# Pairing a minibinder with the strand edges of a galectin

An exposed β-strand edge offers backbone hydrogen bonds that almost any sequence could satisfy. The chemical problem is to hold a partner strand in one register while covering the hydrophobic side chains nearby and accommodating the charged ones. The target here was a galectin from Eublepharis macularius, possibly a single domain of the protein, and the binder had 64 residues.

Target sequence: MANTLLIKNLKKDANSIQVMGNLTRGAKGFTLSLGADASNLLICFKPDLTNGVILCKYKTGGKDGPEMSYPSSSFTPGTAAKMSFSFIGTEVDTQVTVTLPDNTQFQFNSQVNLDYIAYILVEGDFVVQSVTMA

Starting binder: DVEIFDFKSEKDVRKSFEKLLEYYEEEGEEYEEEYEEKVDENGRVYRRMKARVGDVDIEINIKL

Backbone model:
């Protein structure tokens, strides 16, 4: 078994989501997915601690969009981490502003446009302590 | 509105599930809850916590 948090069919309208938790000792990476369901993800946020990068993609109809890579040293194994995701939609896409544990930010452009986040999945070397929606 | 789901401990998880129950009971939704600790084939202990309130599902698996 692996560490997971799964929330499905959530009906909360939120402009941002904050996730707090702890990276396990020796953590190599984790995935945080936000979307409508497992096949339709606004963002699949994947810190890769081994390579010092964060990988992000979206998913539509089970098909992955382009994977983007962002340099990062914000995640330290065995420590607490806080991250947040703010959403601004247009007619054709959604701009996701990701705030990292060191308060630096990057923007990820998702071709998925959702009225609200109904699906939250966190899995891997990160144990969730709280999820805040605003 | 700001909603907080707190998973720091068994007590906090239960409080989060009780908040969901209170919210959905006012809307006539049904509630179910499951908590267990399991030992896998390698002797490793896992905590599983599940709740369903209406059609909202929450599942947490933590390696202990």
């Amino acid at each position: 078994m692996a560490n997971t948090l799964l929330i499905k069919n959530l009906k909360k309208d939120a402009n941002s989501i904050q996730v707090m938790g702890n990276l396990t000792r020796g953590a190599k990476g984790f995935t945080l997915s936000l979307g409508a369901d497992a096949s339709n993800l606004l963002i699949c946020f994947k810190p890769d601690l081994t390579n010092g990068v964060i990988l992000c993609k979206y998913k539509t109809g089970g098909k992955d969009g382009p994977e983007m890579s962002y340099p990062s040293s914000s995640f330290t194994p065995g420590t607490a981490a806080k991250m947040s995701f703010s959403f601004i939609g247009t007619e054709v896409d959604t701009q996701v502003t990701v705030t990292l544990p060191d308060n630096t930010q990057f923007q990820f452009n998702s071709q998925v446009n959702l009225d609200y986040i109904a699906y939250i999945l966190v899995e891997g070397d990160f144990v969730v302590q709280s999820v805040t929606m605003a | 509105d700001v909603e907080i789901f707190d998973f720091k401990s068994e007590k906090d998880v239960r409080k989060s599930f009780e908040k969901l129950l209170e919210y959905y009971e006012e809307e006539g939704e049904e509630y179910e809850e499951e908590y267990e600790e399991k030992v896998d084939e390698n002797g490793r202990v896992y905590r599983r916590m599940k709740a369903r309130v209406g059609d909202v599902d929450i599942e947490i698996n933590i390696k202990l």

All structures were predicted, and every gain or loss came from comparing computed interfaces rather than from measurement.

At the start, the binder's fourth strand ran along target T4–K8, while its N-terminal segment paired with target Q129–M133. Below, residues belong to the binder unless labelled as the target's. Each design was built on, and compared with, the current lead, meaning the best design up to that point.

## The paired strands

The first design was E3N+D57E. In the N-terminal loop, E3 had rested against target K12 and paired its backbone with target M133; in the fourth strand, D57 had paired with and leaned on target K8. The result was a predicted gain, and this became the current lead. E57 added a salt bridge to target K8, plausibly through its longer reach. N3 only grazed the target, and the strand register apparently slipped, with V2 now bonding to target M133 and I4 to target V131. Neither mutation could be credited alone.

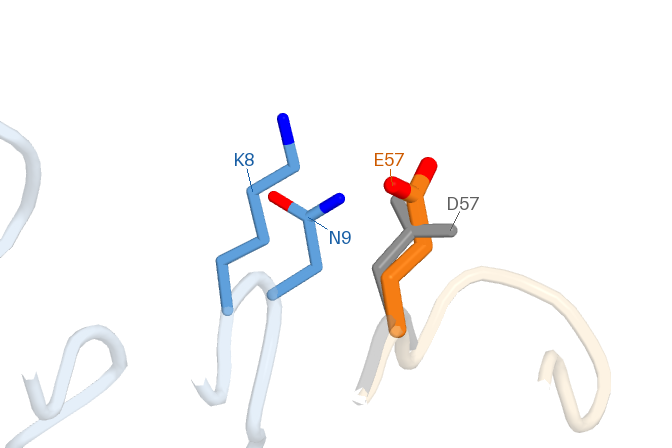
D57E beside target K8 and N9, with the old side chain gray, the new one orange and target residues blue. The close-ups each come from a single predicted structure, whose polar contacts are dashed; only those that persist from model to model count as bonds in the text.

D1E+I62A changed a terminal residue lying on target A134 and a fourth-strand residue lying on target V127. A predicted loss followed, so the lead stayed. E1 kept its contact, but A62 no longer covered target V127, and the smaller hydrophobic surface was a possible cause.

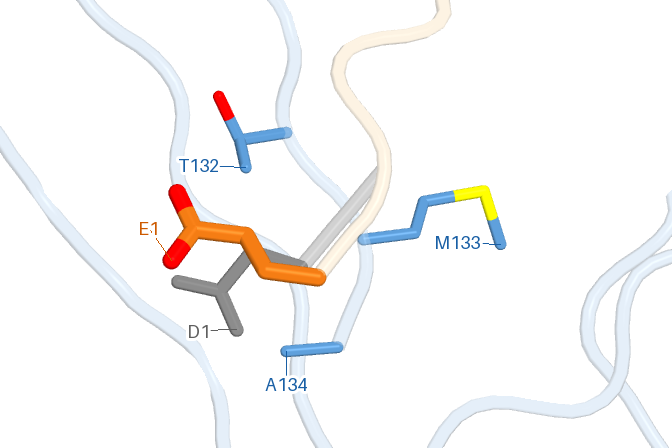
D1E near target T132, M133 and A134.

Next came I4E+K19H. I4, in the first strand, had packed against target L10, V131 and M133, whereas helical K19 had no lasting contact. The predicted gain was large, and both mutations entered the current lead. E4 merely brushed target S130–T132, and H19 remained out of contact. N3 now paired with target M133, F5 reached target I7, and D1 formed a salt bridge with target K12. A charge at position 4 may have discouraged the slipped register, leaving the hydrophobic patch to F5, although I4E was not tested alone.

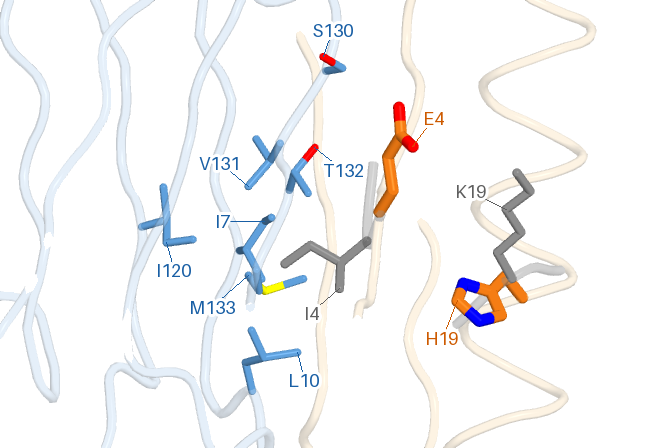
I4E and K19H, shown with target I7, L10, I120 and S130–M133.

## The helix and the chain ends

D1N+Y23Q+Y24F altered that salt-bridging aspartate and two helix residues. Y23 had grazed target K11, while Y24 had packed on target L10 and K11 and hydrogen-bonded to the latter's backbone. This gave a large predicted loss. The salt bridge disappeared, Q23 settled against target K12, and F24 retained only target L10. Removal of the Y24 hydroxyl probably contributed, since phenylalanine cannot replace its hydrogen bond.

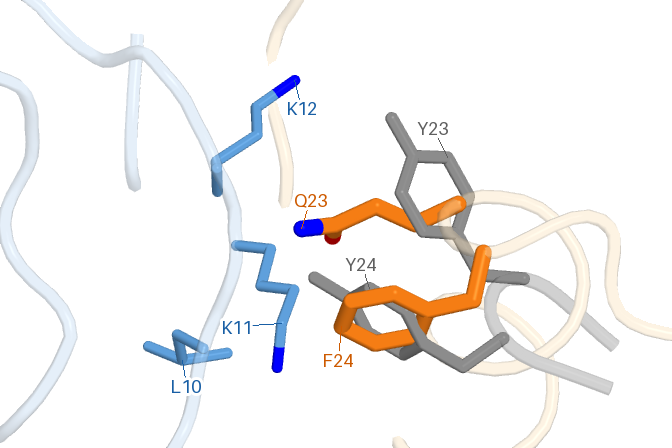
Y24F and Y23Q beside target L10, K11 and K12.

V2F+I62S+K63P worked on both ends of the chain. V2 had lightly touched target K12 and M133, I62 had by then only grazed target N3, and the K63 backbone had bonded to that same asparagine. The models showed a gain, making this the current lead. F2 made a backbone hydrogen bond to target K12, while S62 and P63 skimmed target N3 and V127. Hydrogen bonds to target M1, N3 and T4 were lost, so the contacts did not readily explain the improvement.

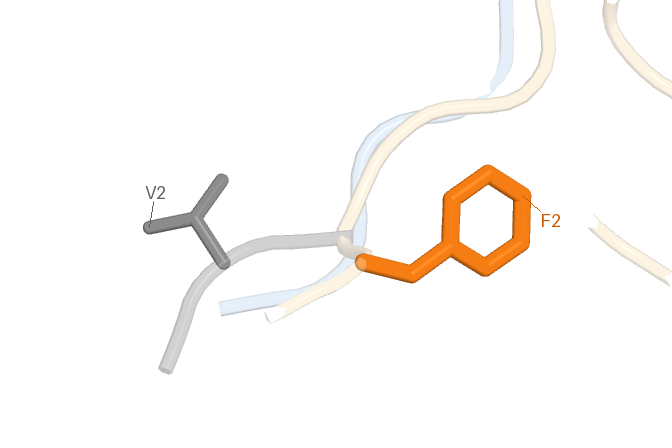
V2F, with the old binder laid onto the new pose and no target residue near enough to draw.

In the helix, S16Y+Y23Q replaced a serine with no steady contact and a tyrosine at the fringe of target K11 and K12. The predicted loss was large. Y16 brushed target L10, Q23 lost touch, and the hydrogen bonds from F2 and Y24 vanished. A bulky ring at position 16 may have disturbed how the helix sat.

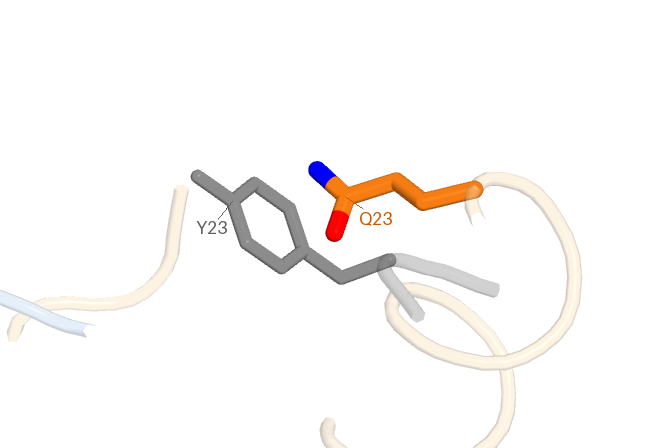
Y23Q, with the old binder superposed on the new pose and no target residue within drawing range.

D1N+Y24F+E27F combined two loop positions, neither then in steady contact, with the tyrosine lying on target L10 and K11. It produced a large predicted loss. N1 grazed target K12, but neither new phenylalanine held on to the target. The missing hydroxyl may have been needed to keep the ring at position 24 in place.

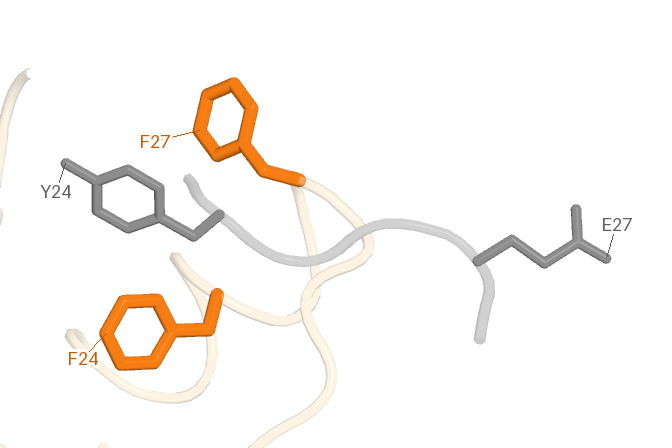
Y24F and E27F, with the old binder overlaid on the new pose and no target residue close enough to show.

In L20I+Y23Q+E30V, only Y23 had been touching the target, lightly, at target K11 and K12. The outcome was a predicted loss. The binder shifted, bringing I20 onto target L5, V128 and Q129, and Q23 onto target S130 and the target V131 backbone. These new helix contacts apparently did not repay the loss of N3 pairing with target M133 and F5 packing on target I7.

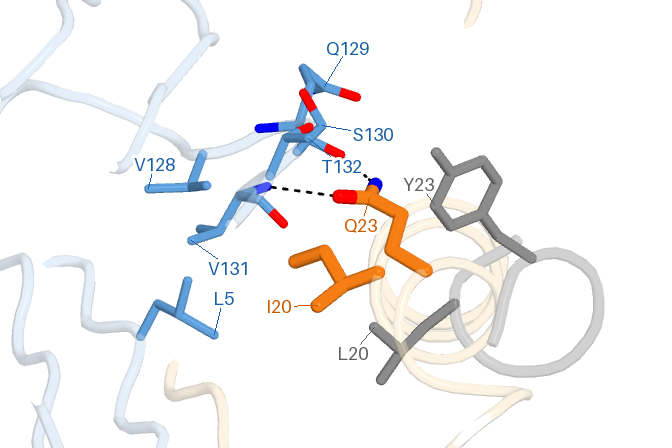
Y23Q and L20I near target L5 and V128–T132, with the old binder laid onto the new pose.

D1N+L20I+Y24F again joined two residues lacking steady contacts with the tyrosine bonded to target K11. A large loss was predicted. N1 skimmed target K11 and K12, I20 stayed clear, and F24 disengaged. The contacts changed much as in D1N+Y24F+E27F, pointing to the shared mutations, with Y24F the chemically likelier cause.

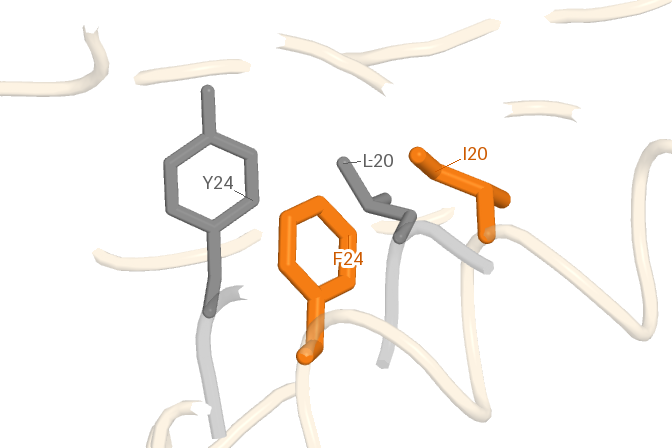
Y24F and L20I, with the old binder superposed on the new pose and no target residue near enough to draw.

D1N+Y23Q+K50R changed the free N-terminus, the tyrosine grazing target K11 and K12, and a third-strand lysine with no steady contact. It registered a predicted loss. N1 and Q23 brushed target K12, and N61 regained a hydrogen bond to target T4. The contacts offered little explanation, though every design containing Y23Q fell behind its lead.

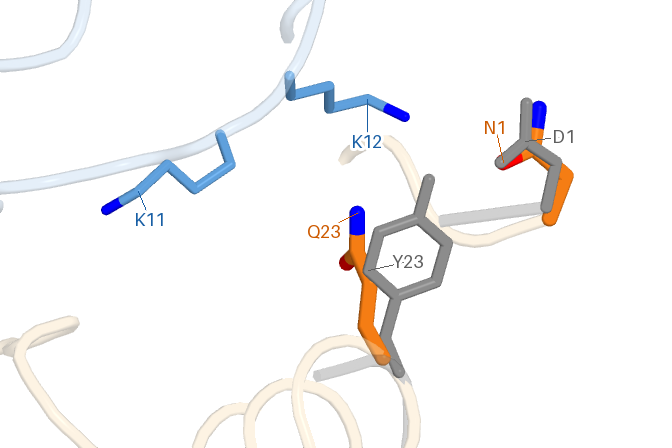
Y23Q and D1N beside target K11 and K12.

## Position 61 and the target's N-terminus

S16Y+N61K took the non-contacting helix serine together with N61, whose backbone paired with target T4. The models returned a large loss. K61 kept that pairing and lay against target M1, but the binder shifted, Y16 grazed target V128, and F5 left target L10 and M133. As with S16Y+Y23Q, extra bulk at position 16 seemed to unsettle the hydrophobic packing.

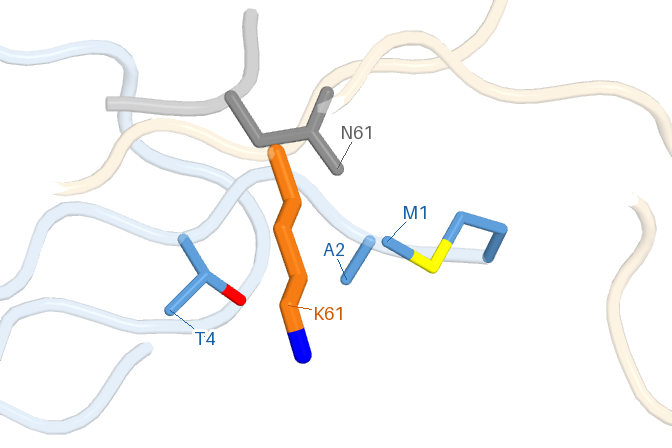
N61K in the S16Y+N61K design, near target M1, A2 and T4.

E25K+N61K reversed the charge of a loop residue with no steady contact and again replaced the partner of target T4. The prediction was essentially unchanged, and the lead was kept. K25 made no contact, and K61 preserved the backbone pairing, though K38 left target M1. This suggested that lysine was tolerated at position 61, and that S16Y had driven the preceding loss.

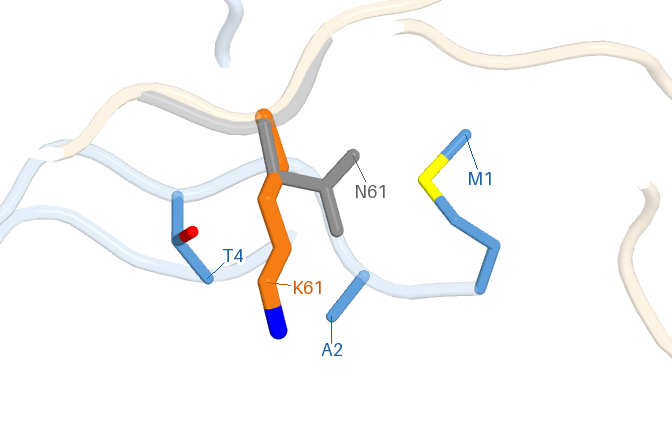
N61K in the E25K+N61K design, beside target M1, A2 and T4.

D1N+N61K coupled the same fourth-strand mutation to neutralization of the non-contacting D1. No appreciable change was predicted. N1 grazed target K12, and K61 still paired with target T4. D1N therefore seemed fairly harmless in this lead, strengthening the case against Y24F and Y23Q in the earlier combinations.

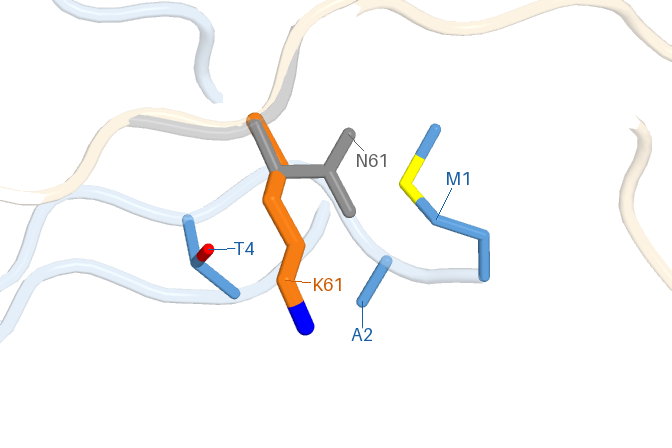
N61K in the D1N+N61K design, with target M1, A2 and T4.

D6P+N61K added a first-strand mutation, where D6 had only brushed target Q129. Here the predicted loss was large. P6 skimmed target Q129 and S130 and K61 stayed paired, but F5 lost target L10 and F2 lost its bond to target K12. Given the apparent tolerance of N61K, proline probably distorted the strand between F5 and F7.

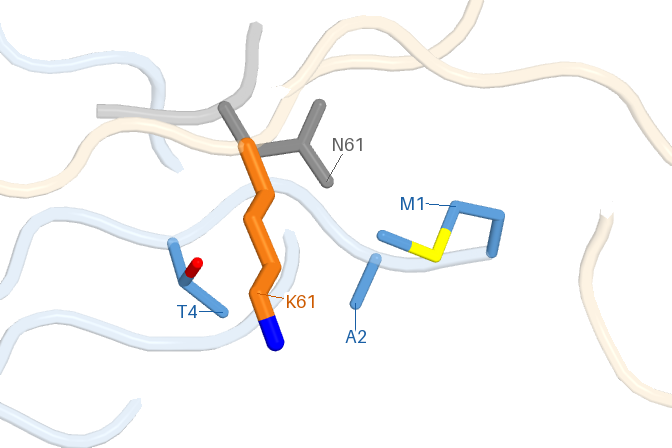
N61K in the D6P+N61K design, next to target M1, A2 and T4.

## The first strand and its neighbors

D6E+Y24H lengthened the aspartate near target Q129 and replaced the tyrosine on target L10 and K11. The design suffered a large predicted loss. E6 packed against target S130, K8 left target Q129, and H24 had no lasting contact. Histidine can donate a hydrogen bond but may lack tyrosine's reach; D6E could also have contributed.

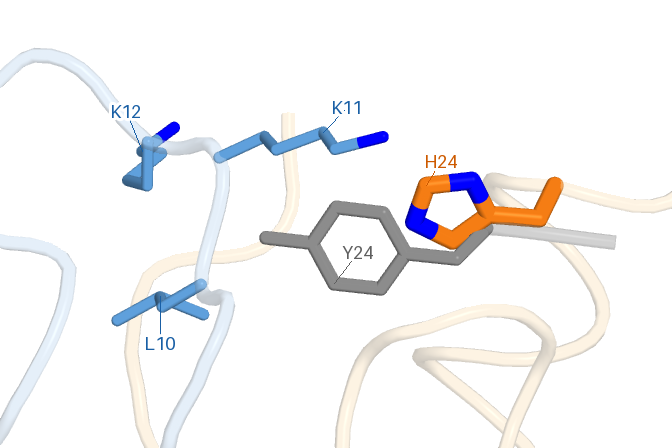
Y24H beside target L10, K11 and K12.

E4M+E57D replaced the glutamate skimming target S130–M133 and shortened the one lying along target K8. A large predicted loss resulted. M4 packed on target T132, D57 kept the same contacts, and Y24 slipped off target L10. Both mutations reversed features of earlier gains, the charge at position 4 and the length at position 57, so their effects could not be separated.

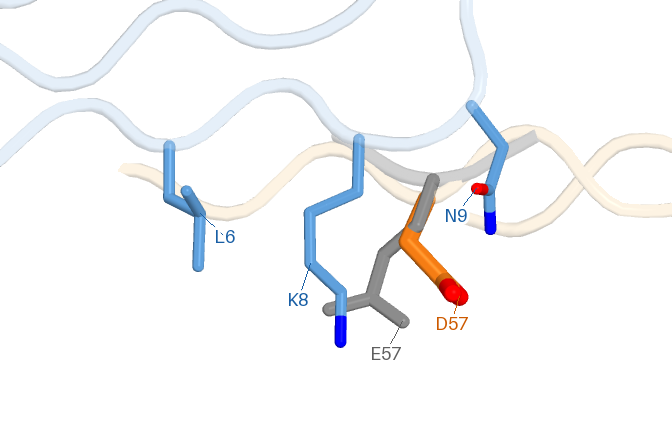
E57D near target L6, K8 and N9.

F2Y+N3R changed the loop residues whose backbones bonded to target K12 and M133, respectively. The computed loss was large. Neither new residue kept a steady contact, and F5 came away from target L10 and M133. Repulsion between R3 and target K12 may have helped peel the segment off.

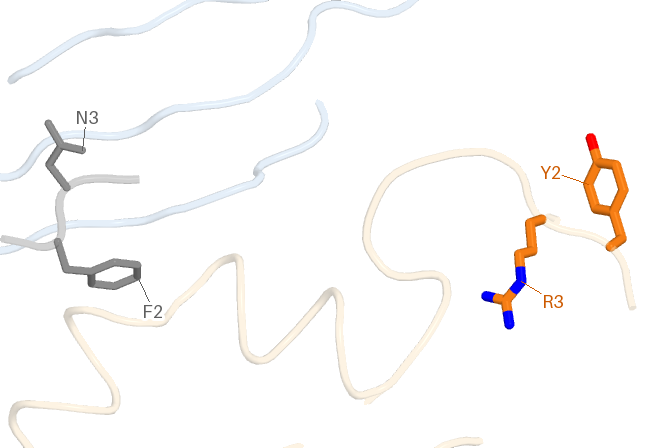
N3R and F2Y, with the old binder laid onto the new pose and no target residue close enough to draw.

N3F+I58T altered the backbone partner of target M133 and a fourth-strand isoleucine packed on target I7. The comparison gave a predicted loss. F3 preserved the pairing, and T58 still touched target I7 while bonding to the target L6 backbone. However, F5 lost target M133 and F7 lost target V128. The added polar bond perhaps failed to offset poorer hydrophobic packing.

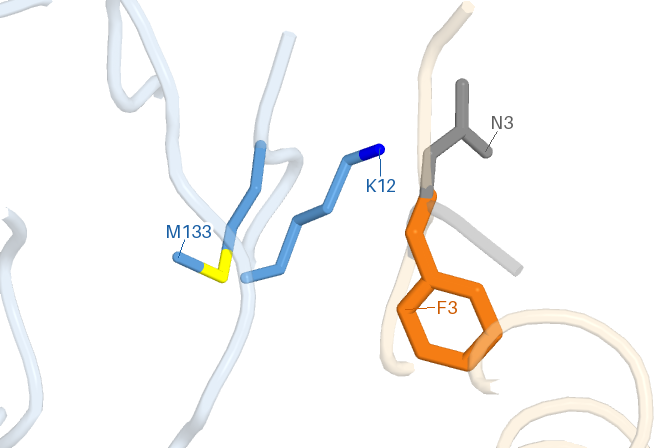
N3F beside target K12 and M133.

E4D+D6E exchanged the lengths of two acidic residues that had grazed target S130–M133 and Q129, respectively. The swap brought a large predicted loss. D4 hydrogen-bonded to target T132 and E6 remained peripheral, while F5 lost target M133 and Y24 lost target L10. Charge alone was apparently insufficient; aspartate's low strand propensity at position 4, or D6E, may have been responsible.

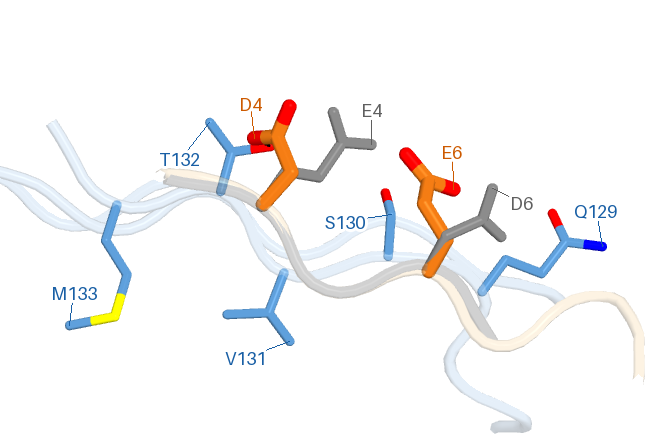
E4D and D6E along target Q129–M133.

## What this surface asks of a binder

The best design carried V2F+E3N+I4E+K19H+D57E+I62S+K63P. It showed a large predicted gain over the start, and its interface was modelled with confidence.

Final binder: DFNEFDFKSEKDVRKSFEHLLEYYEEEGEEYEEEYEEKVDENGRVYRRMKARVGDVEIEINSPL

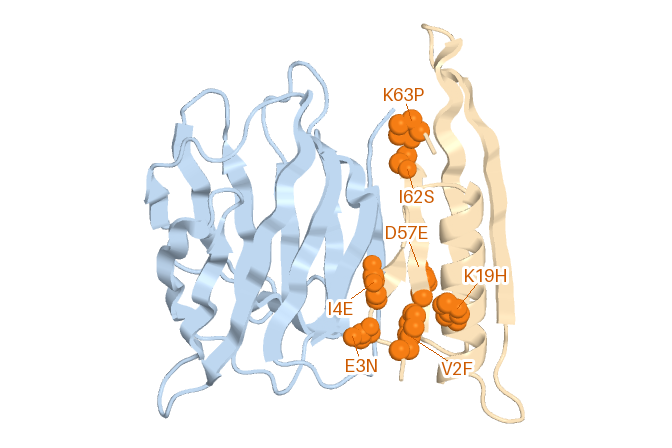
The final complex, with the target pale blue, the binder pale orange and side chains that differ from the start shown as orange spheres.

The predictions favored backbone pairing along both target edges: N3, F5 and F7 with target M133, V131 and Q129, and E57, E59 and N61 with target K8, L6 and T4. Hydrophobic side chains filled in around these bonds, with F5 on target I7, L10 and M133, F7 on target L5 and V128, I58 on target I7, and I60 on target L5. At the rim, D55 formed a salt bridge with target K11, while K38, D40 and Y46 surrounded target M1.

Position 24 appeared to need tyrosine, whose ring covered target L10 and whose hydroxyl could reach the target K11 backbone. Glutamate was favored at positions 4 and 57, although always in combination with other mutations, and positions 1, 25 and 61 tolerated the polar replacements tried together there. The predictions argued against proline at position 6 and tyrosine at position 16, and more tentatively against replacing Y23, placing arginine at position 3 or making I58 polar. New contacts generally did not compensate when they came at the expense of strand register or the packing of F5 and Y24.